Interviewer: The target is a SWIB domain-containing protein from Verrucomicrobiota, possibly involved in chromatin remodeling.

Target sequence: MGEESSQTKTKRQPSAAFSKPVQPDEKLAAIIGHEPLPRTEITRKLWEYIRSHNLQDPAQKTFIKADDKLKEVFDGRDRVNMFEMTKLVFNHVSK

Starting nanobody: EVQLVESGGGVVQPGGSLRLSCVASRIYSPDDLRAWYRQTPGNQRDWLATIIGEVIEIYADSVKGRFTVSRDNAKNTVYLQMNSLRPEDTALYYCRDFDEGYWGQGTLVTVSS

In silico complex, binder last:
Amino acid sequence: MGEESSQTKTKRQPSAAFSKPVQPDEKLAAIIGHEPLPRTEITRKLWEYIRSHNLQDPAQKTFIKADDKLKEVFDGRDRVNMFEMTKLVFNHVSK
Amino acid sequence: EVQLVESGGGVVQPGGSLRLSCVASRIYSPDDLRAWYRQTPGNQRDWLATIIGEVIEIYADSVKGRFTVSRDNAKNTVYLQMNSLRPEDTALYYCRDFDEGYWGQGTLVTVSS
Repeated sequence: MGEESSQTKTKRQPSAAFSKPVQPDEKLAAIIGHEPLPRTEITRKLWEYIRSHNLQDPAQKTFIKADDKLKEVFDGRDRVNMFEMTKLVFNHVSK
Repeated sequence: EVQLVESGGGVVQPGGSLRLSCVASRIYSPDDLRAWYRQTPGNQRDWLATIIGEVIEIYADSVKGRFTVSRDNAKNTVYLQMNSLRPEDTALYYCRDFDEGYWGQGTLVTVSS
């Protein structure tokens, strides 16, 4: 990534609030790695994992089927709605 | 508090196009999950499409290839572009902000010759 642009940019933000990385816990890190990341990047990596492992329920695409790693993030649940998944995932980060 | 307002519904002929808009009172985060649903009388709301962050777009099979979800963060707006409309697309269309679980009032789309 290049340095800065004095115009429109995504990297040189007005303040650190827009770039606040959060720390995945061990359960979430097993899926997306241990690097602190912005919430947007965590979401991107999670969906890359879901798609690459075919974890969407083909009968009801709003539901995600947990593999062994995701089950830990889902607090033991085998299947969650994608909307609830967002809340579950962000219980596994710290600021 | 987030409030959602849908607009852009109307009457259109089969094969036509409409673009729906969903304006939120404020943006919470660029990683917000926004979704479109529709409902016919006596039925549950059917999920159509979800947009997450900047690039994640997920579609129901019934609309894939015909509907496109997008967002304009500067206007705090999510769009649903509907092409090749069919009579079975007639419904009340809702957007949803999952973080708060809010629904708008809906905007009516009627596909009729």

Designer: All structures here, and all verdicts on whether a change helps, harms or preserves binding, are computed rather than measured.

Interviewer: Numbering sequentially along each chain, what does P30E do in the nanobody's CDR1?

Designer: P30 only grazes the target's T40. Predicted affinity is essentially unchanged, so the starting design remains the template. The glutamate just brushes target P14. Elsewhere, binder T50 gains contact with target F83, while binder D31 loses its salt bridge to target R39 and binder W47 leaves target K61. That salt bridge may be dispensable.

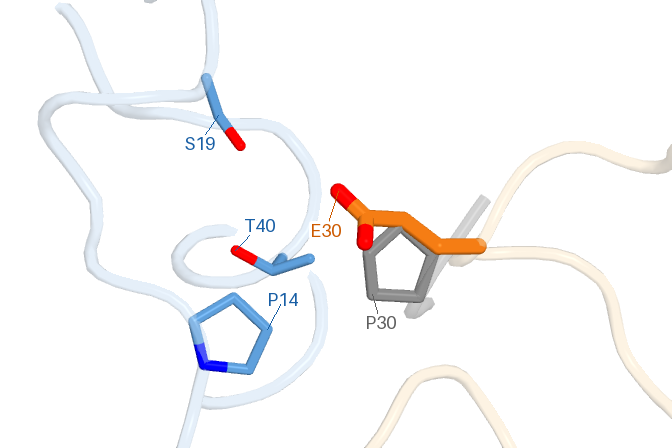
P30E is shown with target P14, S19 and T40, with the old side chain gray, the new one orange and target residues blue. Dashes in these pictures mark polar contacts in a single prediction; the text counts only contacts that most of the models share.

Interviewer: What about D31T/F98L?

Designer: D31 lies against target R39 and pairs with its charge, while F98, in CDR3, touches target F83. The variant scores below the template and cannot be placed reliably on the target. Lost charge pairing or altered packing could be responsible.

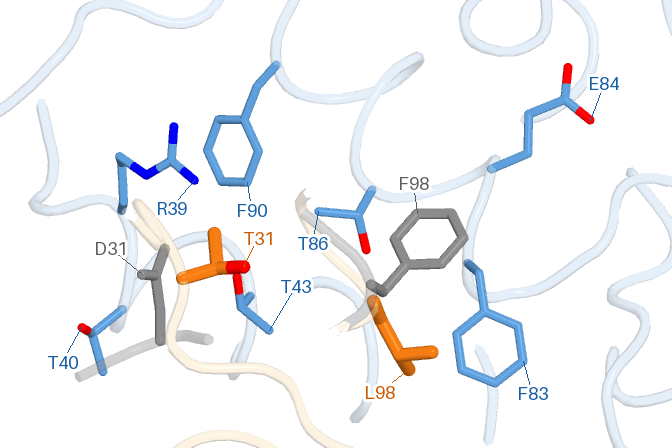
D31T/F98L is laid onto the template's pose, near target R39, T43 and F83.

Interviewer: And F98M on its own?

Designer: It replaces the ring that meets target F83 with a flexible, nonpolar chain. The predicted effect is neutral, and the template stays. Methionine still contacts F83, and binder L33 picks up target T86. An aromatic ring seems optional here.

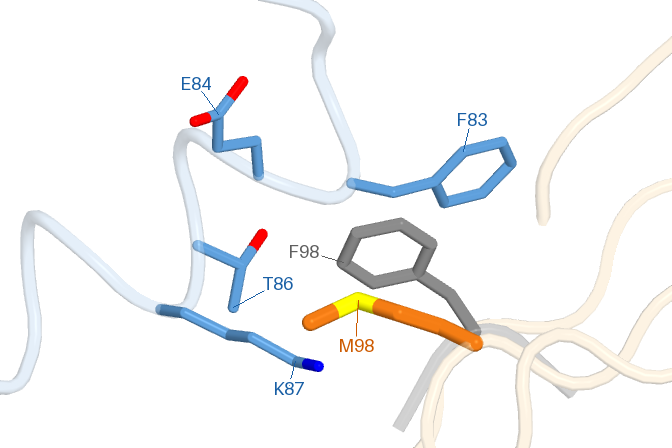
F98M is shown with target F83, E84, T86 and K87.

Interviewer: How does E57L fare in CDR2?

Designer: E57 hydrogen-bonds through its backbone to target R51. The substitution is expected to reduce affinity, and no dependable binding arrangement emerges. Leucine has the same backbone groups, so that contact doesn't explain the result.

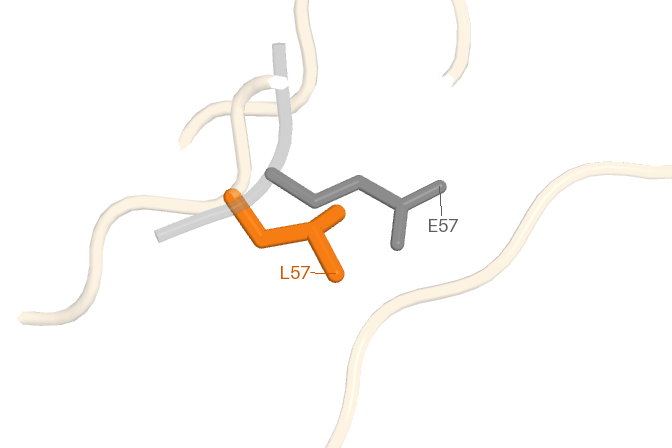
E57L is shown, with no target residue close enough to draw.

Interviewer: What happens with I56M/F98A?

Designer: I56, in CDR2, rests against the target's W47, and F98 against its F83. The variant scores about level with the template, which is retained. M56 reaches both W47 and R51, and even the small A98 touches F83, though binder E57 loses its hydrogen bond. The longer reach at 56 might offset the smaller side chain at 98, or neither may matter much.

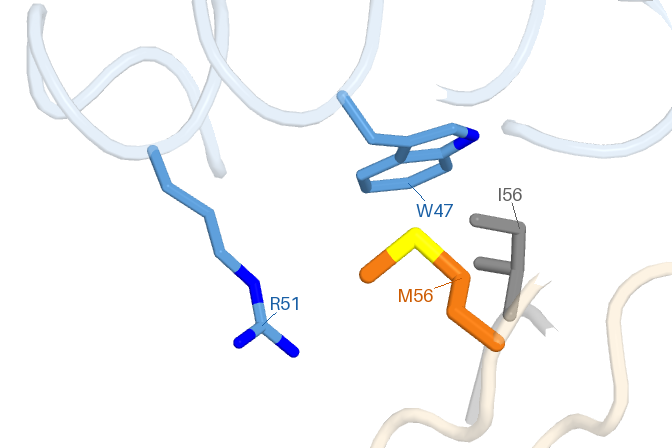
I56M is shown with target W47 and R51, with the old binder laid onto the new pose.

Interviewer: What about E57R/F98L?

Designer: This reverses the charge of the residue whose backbone meets target R51, and changes the contact with target F83. Predicted affinity falls, and the complex is too uncertain to read. Both replacements of E57 have now fared poorly, so its negative charge may suit this arginine-rich face, though F98L could contribute.

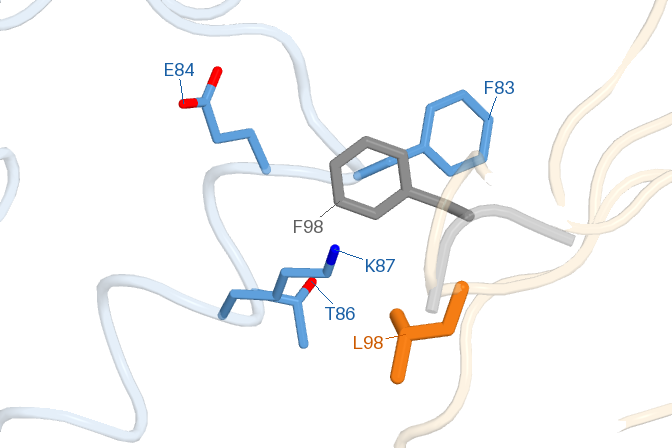
F98L is shown with target F83, E84, T86 and K87.

Interviewer: And A35Y/F98L?

Designer: Both A35, in CDR1, and F98 contact target F83. The pair is predicted to weaken binding, with no trustworthy placement. Tyrosine may be too bulky for the space alanine occupies. But all three variants containing F98L have lost ground, so I can't single out the tyrosine.

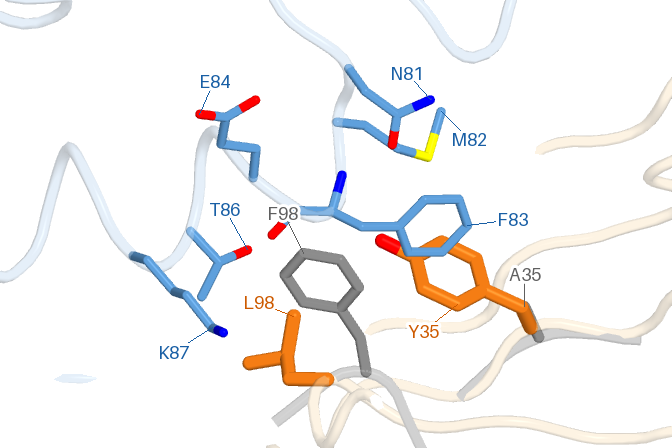
A35Y/F98L is laid onto the template's pose, near target N81, M82 and F83.

Interviewer: What does I52P do?

Designer: I52, in CDR2, sits against T43 and W47 on a target helix. The predicted effect is negative, and the binder's position becomes unclear. Proline removes a branched hydrophobic side chain and restricts the backbone, either of which could spoil the fit.

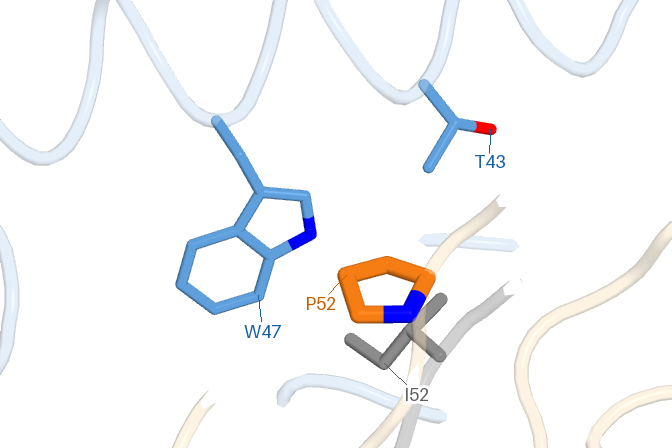
I52P is shown with target T43 and W47.

Interviewer: How about L33E/F98T?

Designer: L33, in CDR1, and F98 both offer nonpolar surface to target F83. This variant scores below the template and yields no reliable model of the complex. A charge and a hydroxyl probably make poor partners for that ring, since burying them costs favorable interactions with water.

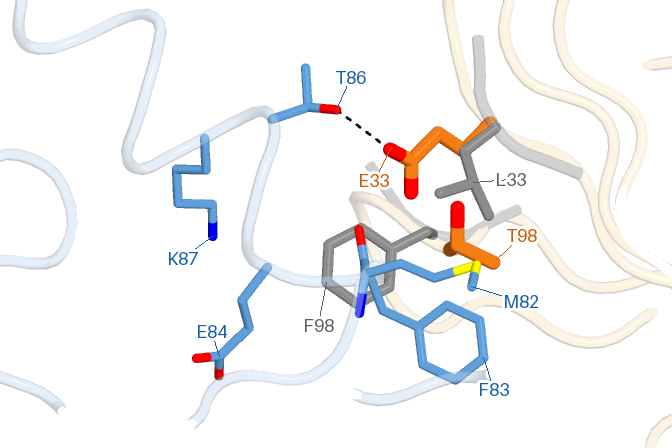
L33E/F98T is shown with target M82, F83, T86 and K87.

Interviewer: And L33F/G53M?

Designer: L33 touches target F83, while G53, in CDR2, has no consistent partner. The pair is expected to enhance affinity and becomes the template. F33 keeps the F83 contact, and M53 reaches target R39, T40 and F90. The binder shifts, bringing its V55 against target T40 and its D99 into a salt bridge with target K87. Methionine plausibly fills space that glycine left empty, although neither substitution is tested alone.

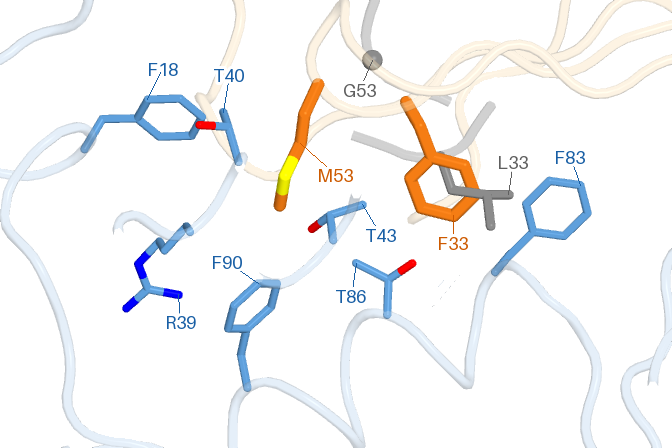
L33F/G53M is shown with target residues including R39, T40, F83 and F90.

Interviewer: What does I56V do on that template?

Designer: It trims one carbon from a side chain touching target W47. Predicted affinity rises, and the substitution is carried forward. Valine contacts both T43 and W47 on the target, while the binder's own W47 loses target K61. The shorter side chain may let CDR2 settle more snugly against the helix.

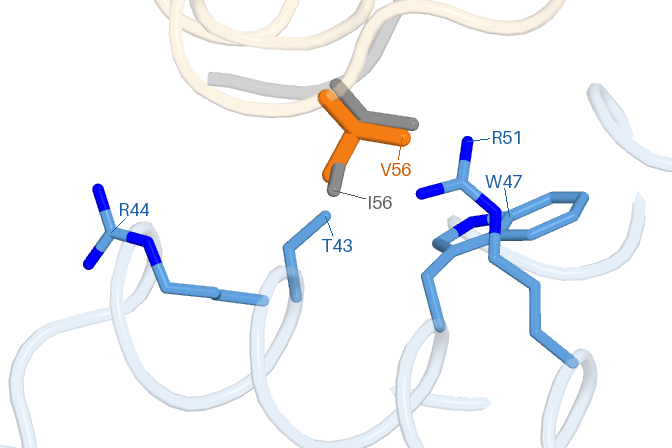
I56V is shown with target T43, R44, W47 and R51.

Interviewer: What about I58M/F98H?

Designer: I58, in CDR2, contacts target W47 and M82, and F98 contacts target F83. The predicted effect is negative. Both new residues keep those partners, and binder A35 gains contact with F83, so the contacts don't explain the decline. Histidine's polarity or methionine's flexibility might be the cost.

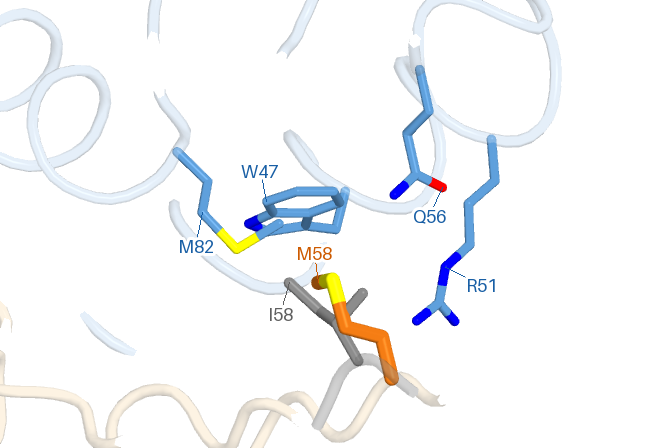
I58M is shown with target W47, R51, Q56 and M82.

Interviewer: How does F33Y/V56E fare?

Designer: F33 lies against target F83 and T86, and V56 against target T43 and W47. Predicted affinity falls sharply. The binder shifts, with Y33 hydrogen-bonding to target W47 and E56 forming a salt bridge with target R51. Binder A35 gains F83, but three binder-to-target links vanish: M53 to F90, E57 to R51 and D99 to K87. The new polar bonds apparently cannot repay the lost fit.

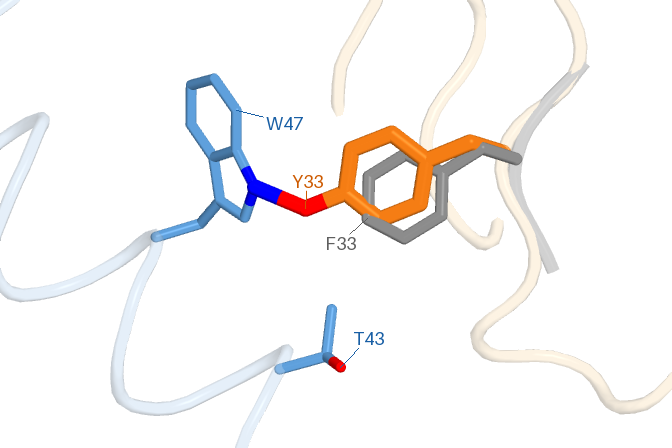
F33Y is shown with target T43 and W47, with the old binder laid onto the new pose.

Interviewer: And P30W/V56I?

Designer: In this template, P30 touches target F18, and V56 touches target T43 and W47. The variant is predicted to weaken binding. W30 spreads over target F18, R39 and F90, while I56 meets R44 and W47. As the pose shifts, binder W47 regains target K61, but M53 loses F90. Tryptophan may compete with methionine for that spot, and restoring isoleucine also undoes an earlier gain.

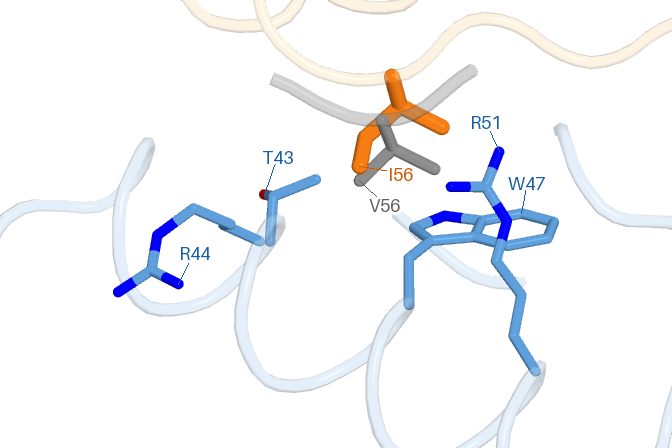
V56I is shown with target T43, R44, W47 and R51.

Interviewer: What happens with V55D/D99W?

Designer: V55, in CDR2, nestles against target T40 and R44, while D99, in CDR3, pairs with target K87. The variant scores far below the template, with no credible placement. It puts a charge into a packing position and removes a salt bridge, and either or both could account for the drop.

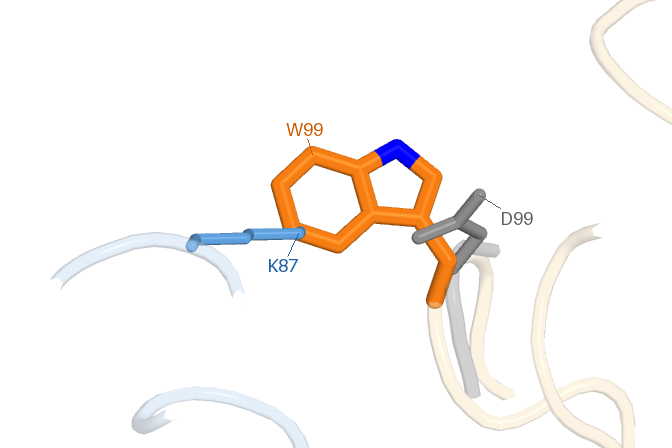
D99W is laid onto the template's pose, beside target K87.

Interviewer: How about I58V/F98W?

Designer: I58 meets target W47 and M82, and F98 meets target F83. Predicted affinity holds about steady, so the template stays. V58 keeps both partners, W98 touches N81 as well as F83, and binder W47 regains target K61. A gain from the larger ring might be balancing a loss from the smaller valine.

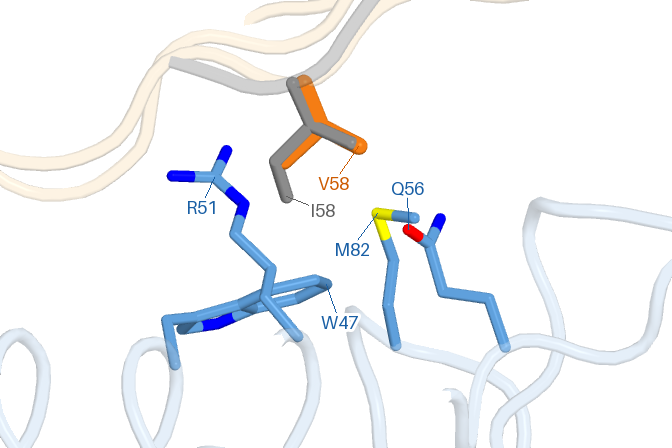
I58V is shown with target W47, R51, Q56 and M82.

Interviewer: And P30E/F98W?

Designer: P30 contacts target F18, and F98 target F83. This pair is predicted to strengthen binding and becomes the template. The pose shifts, leaving E30 without a lasting contact, while W98 covers target N81 and F83. The broader ring is a plausible contributor. Still, each substitution has appeared in a neutral variant, so neither can take sole credit.

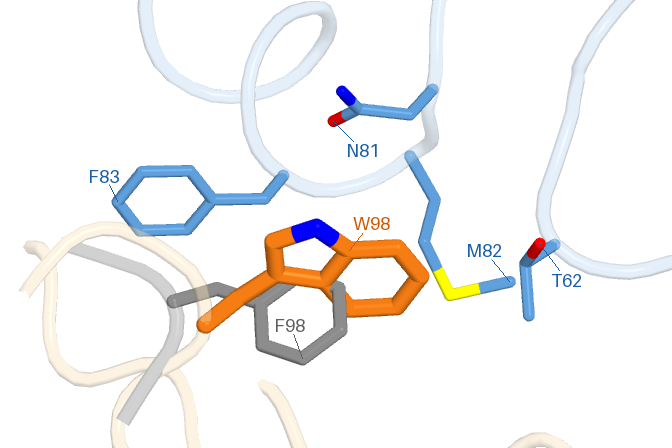
F98W is shown with target T62, N81, M82 and F83.

Interviewer: What does I58V/D99T do?

Designer: I58 touches target W47 and M82, while D99 lies against target F83 and forms the salt bridge with K87. The pair is expected to reduce affinity. V58 keeps its partners and binder T50 gains F83, but T99 has no stable contact. Losing the salt bridge is a likely cause, consistent with the variant containing D99W, though valine may add a cost.

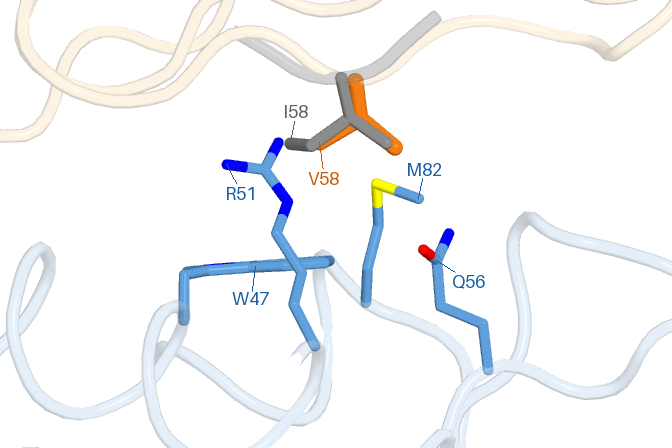
I58V is shown with target W47, R51, Q56 and M82.

Interviewer: Which design comes out best overall?

Designer: The one carrying P30E/L33F/G53M/I56V/F98W. It scores far above the starting nanobody, and its modelled interface is moderately confident.

Final sequence: EVQLVESGGGVVQPGGSLRLSCVASRIYSEDDFRAWYRQTPGNQRDWLATIIMEVVEIYADSVKGRFTVSRDNAKNTVYLQMNSLRPEDTALYYCRDWDEGYWGQGTLVTVSS

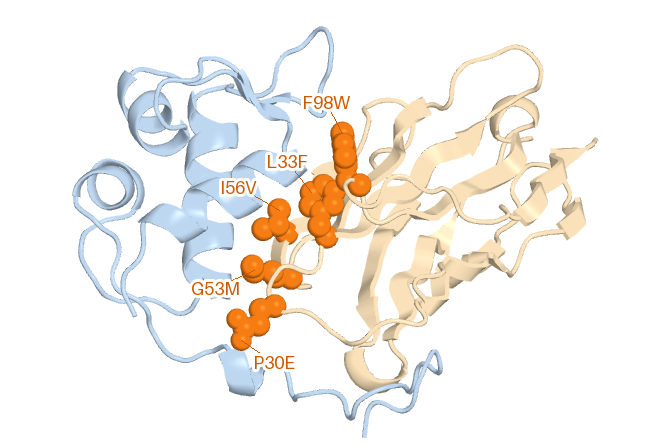
The final complex is shown with the target pale blue, the binder pale orange and the side chains that differ from the start as orange spheres.

Interviewer: So what does this target want from a binder?

Designer: The predictions favor nonpolar coverage of two helical patches. Along the target's R39, T40, T43, R44 and W47, they favor isoleucine at binder position 52, methionine at 53, which also reaches target F90, and compact valines at 55 and 56. Binder I58 spans target W47 and M82. Around M82 and F83, the best design uses phenylalanine at 33 and tryptophan at 98, although 98 also tolerates some smaller nonpolar residues.

They also favor keeping the binder's acidic residues: D99 opposite target K87, and E57, whose backbone meets target R51. The framework adds a salt bridge from binder D61 to target K61, though that position is never varied.

The predictions argue against proline at 52 and leucine at 57. With less certainty, because these came in pairs, they discourage polar or charged residues at 33, 55 and 56, bulky rings at 30 and 35, and leucine, threonine or histidine at 98. A new hydrogen bond or salt bridge is not expected to help if it displaces the packing already there.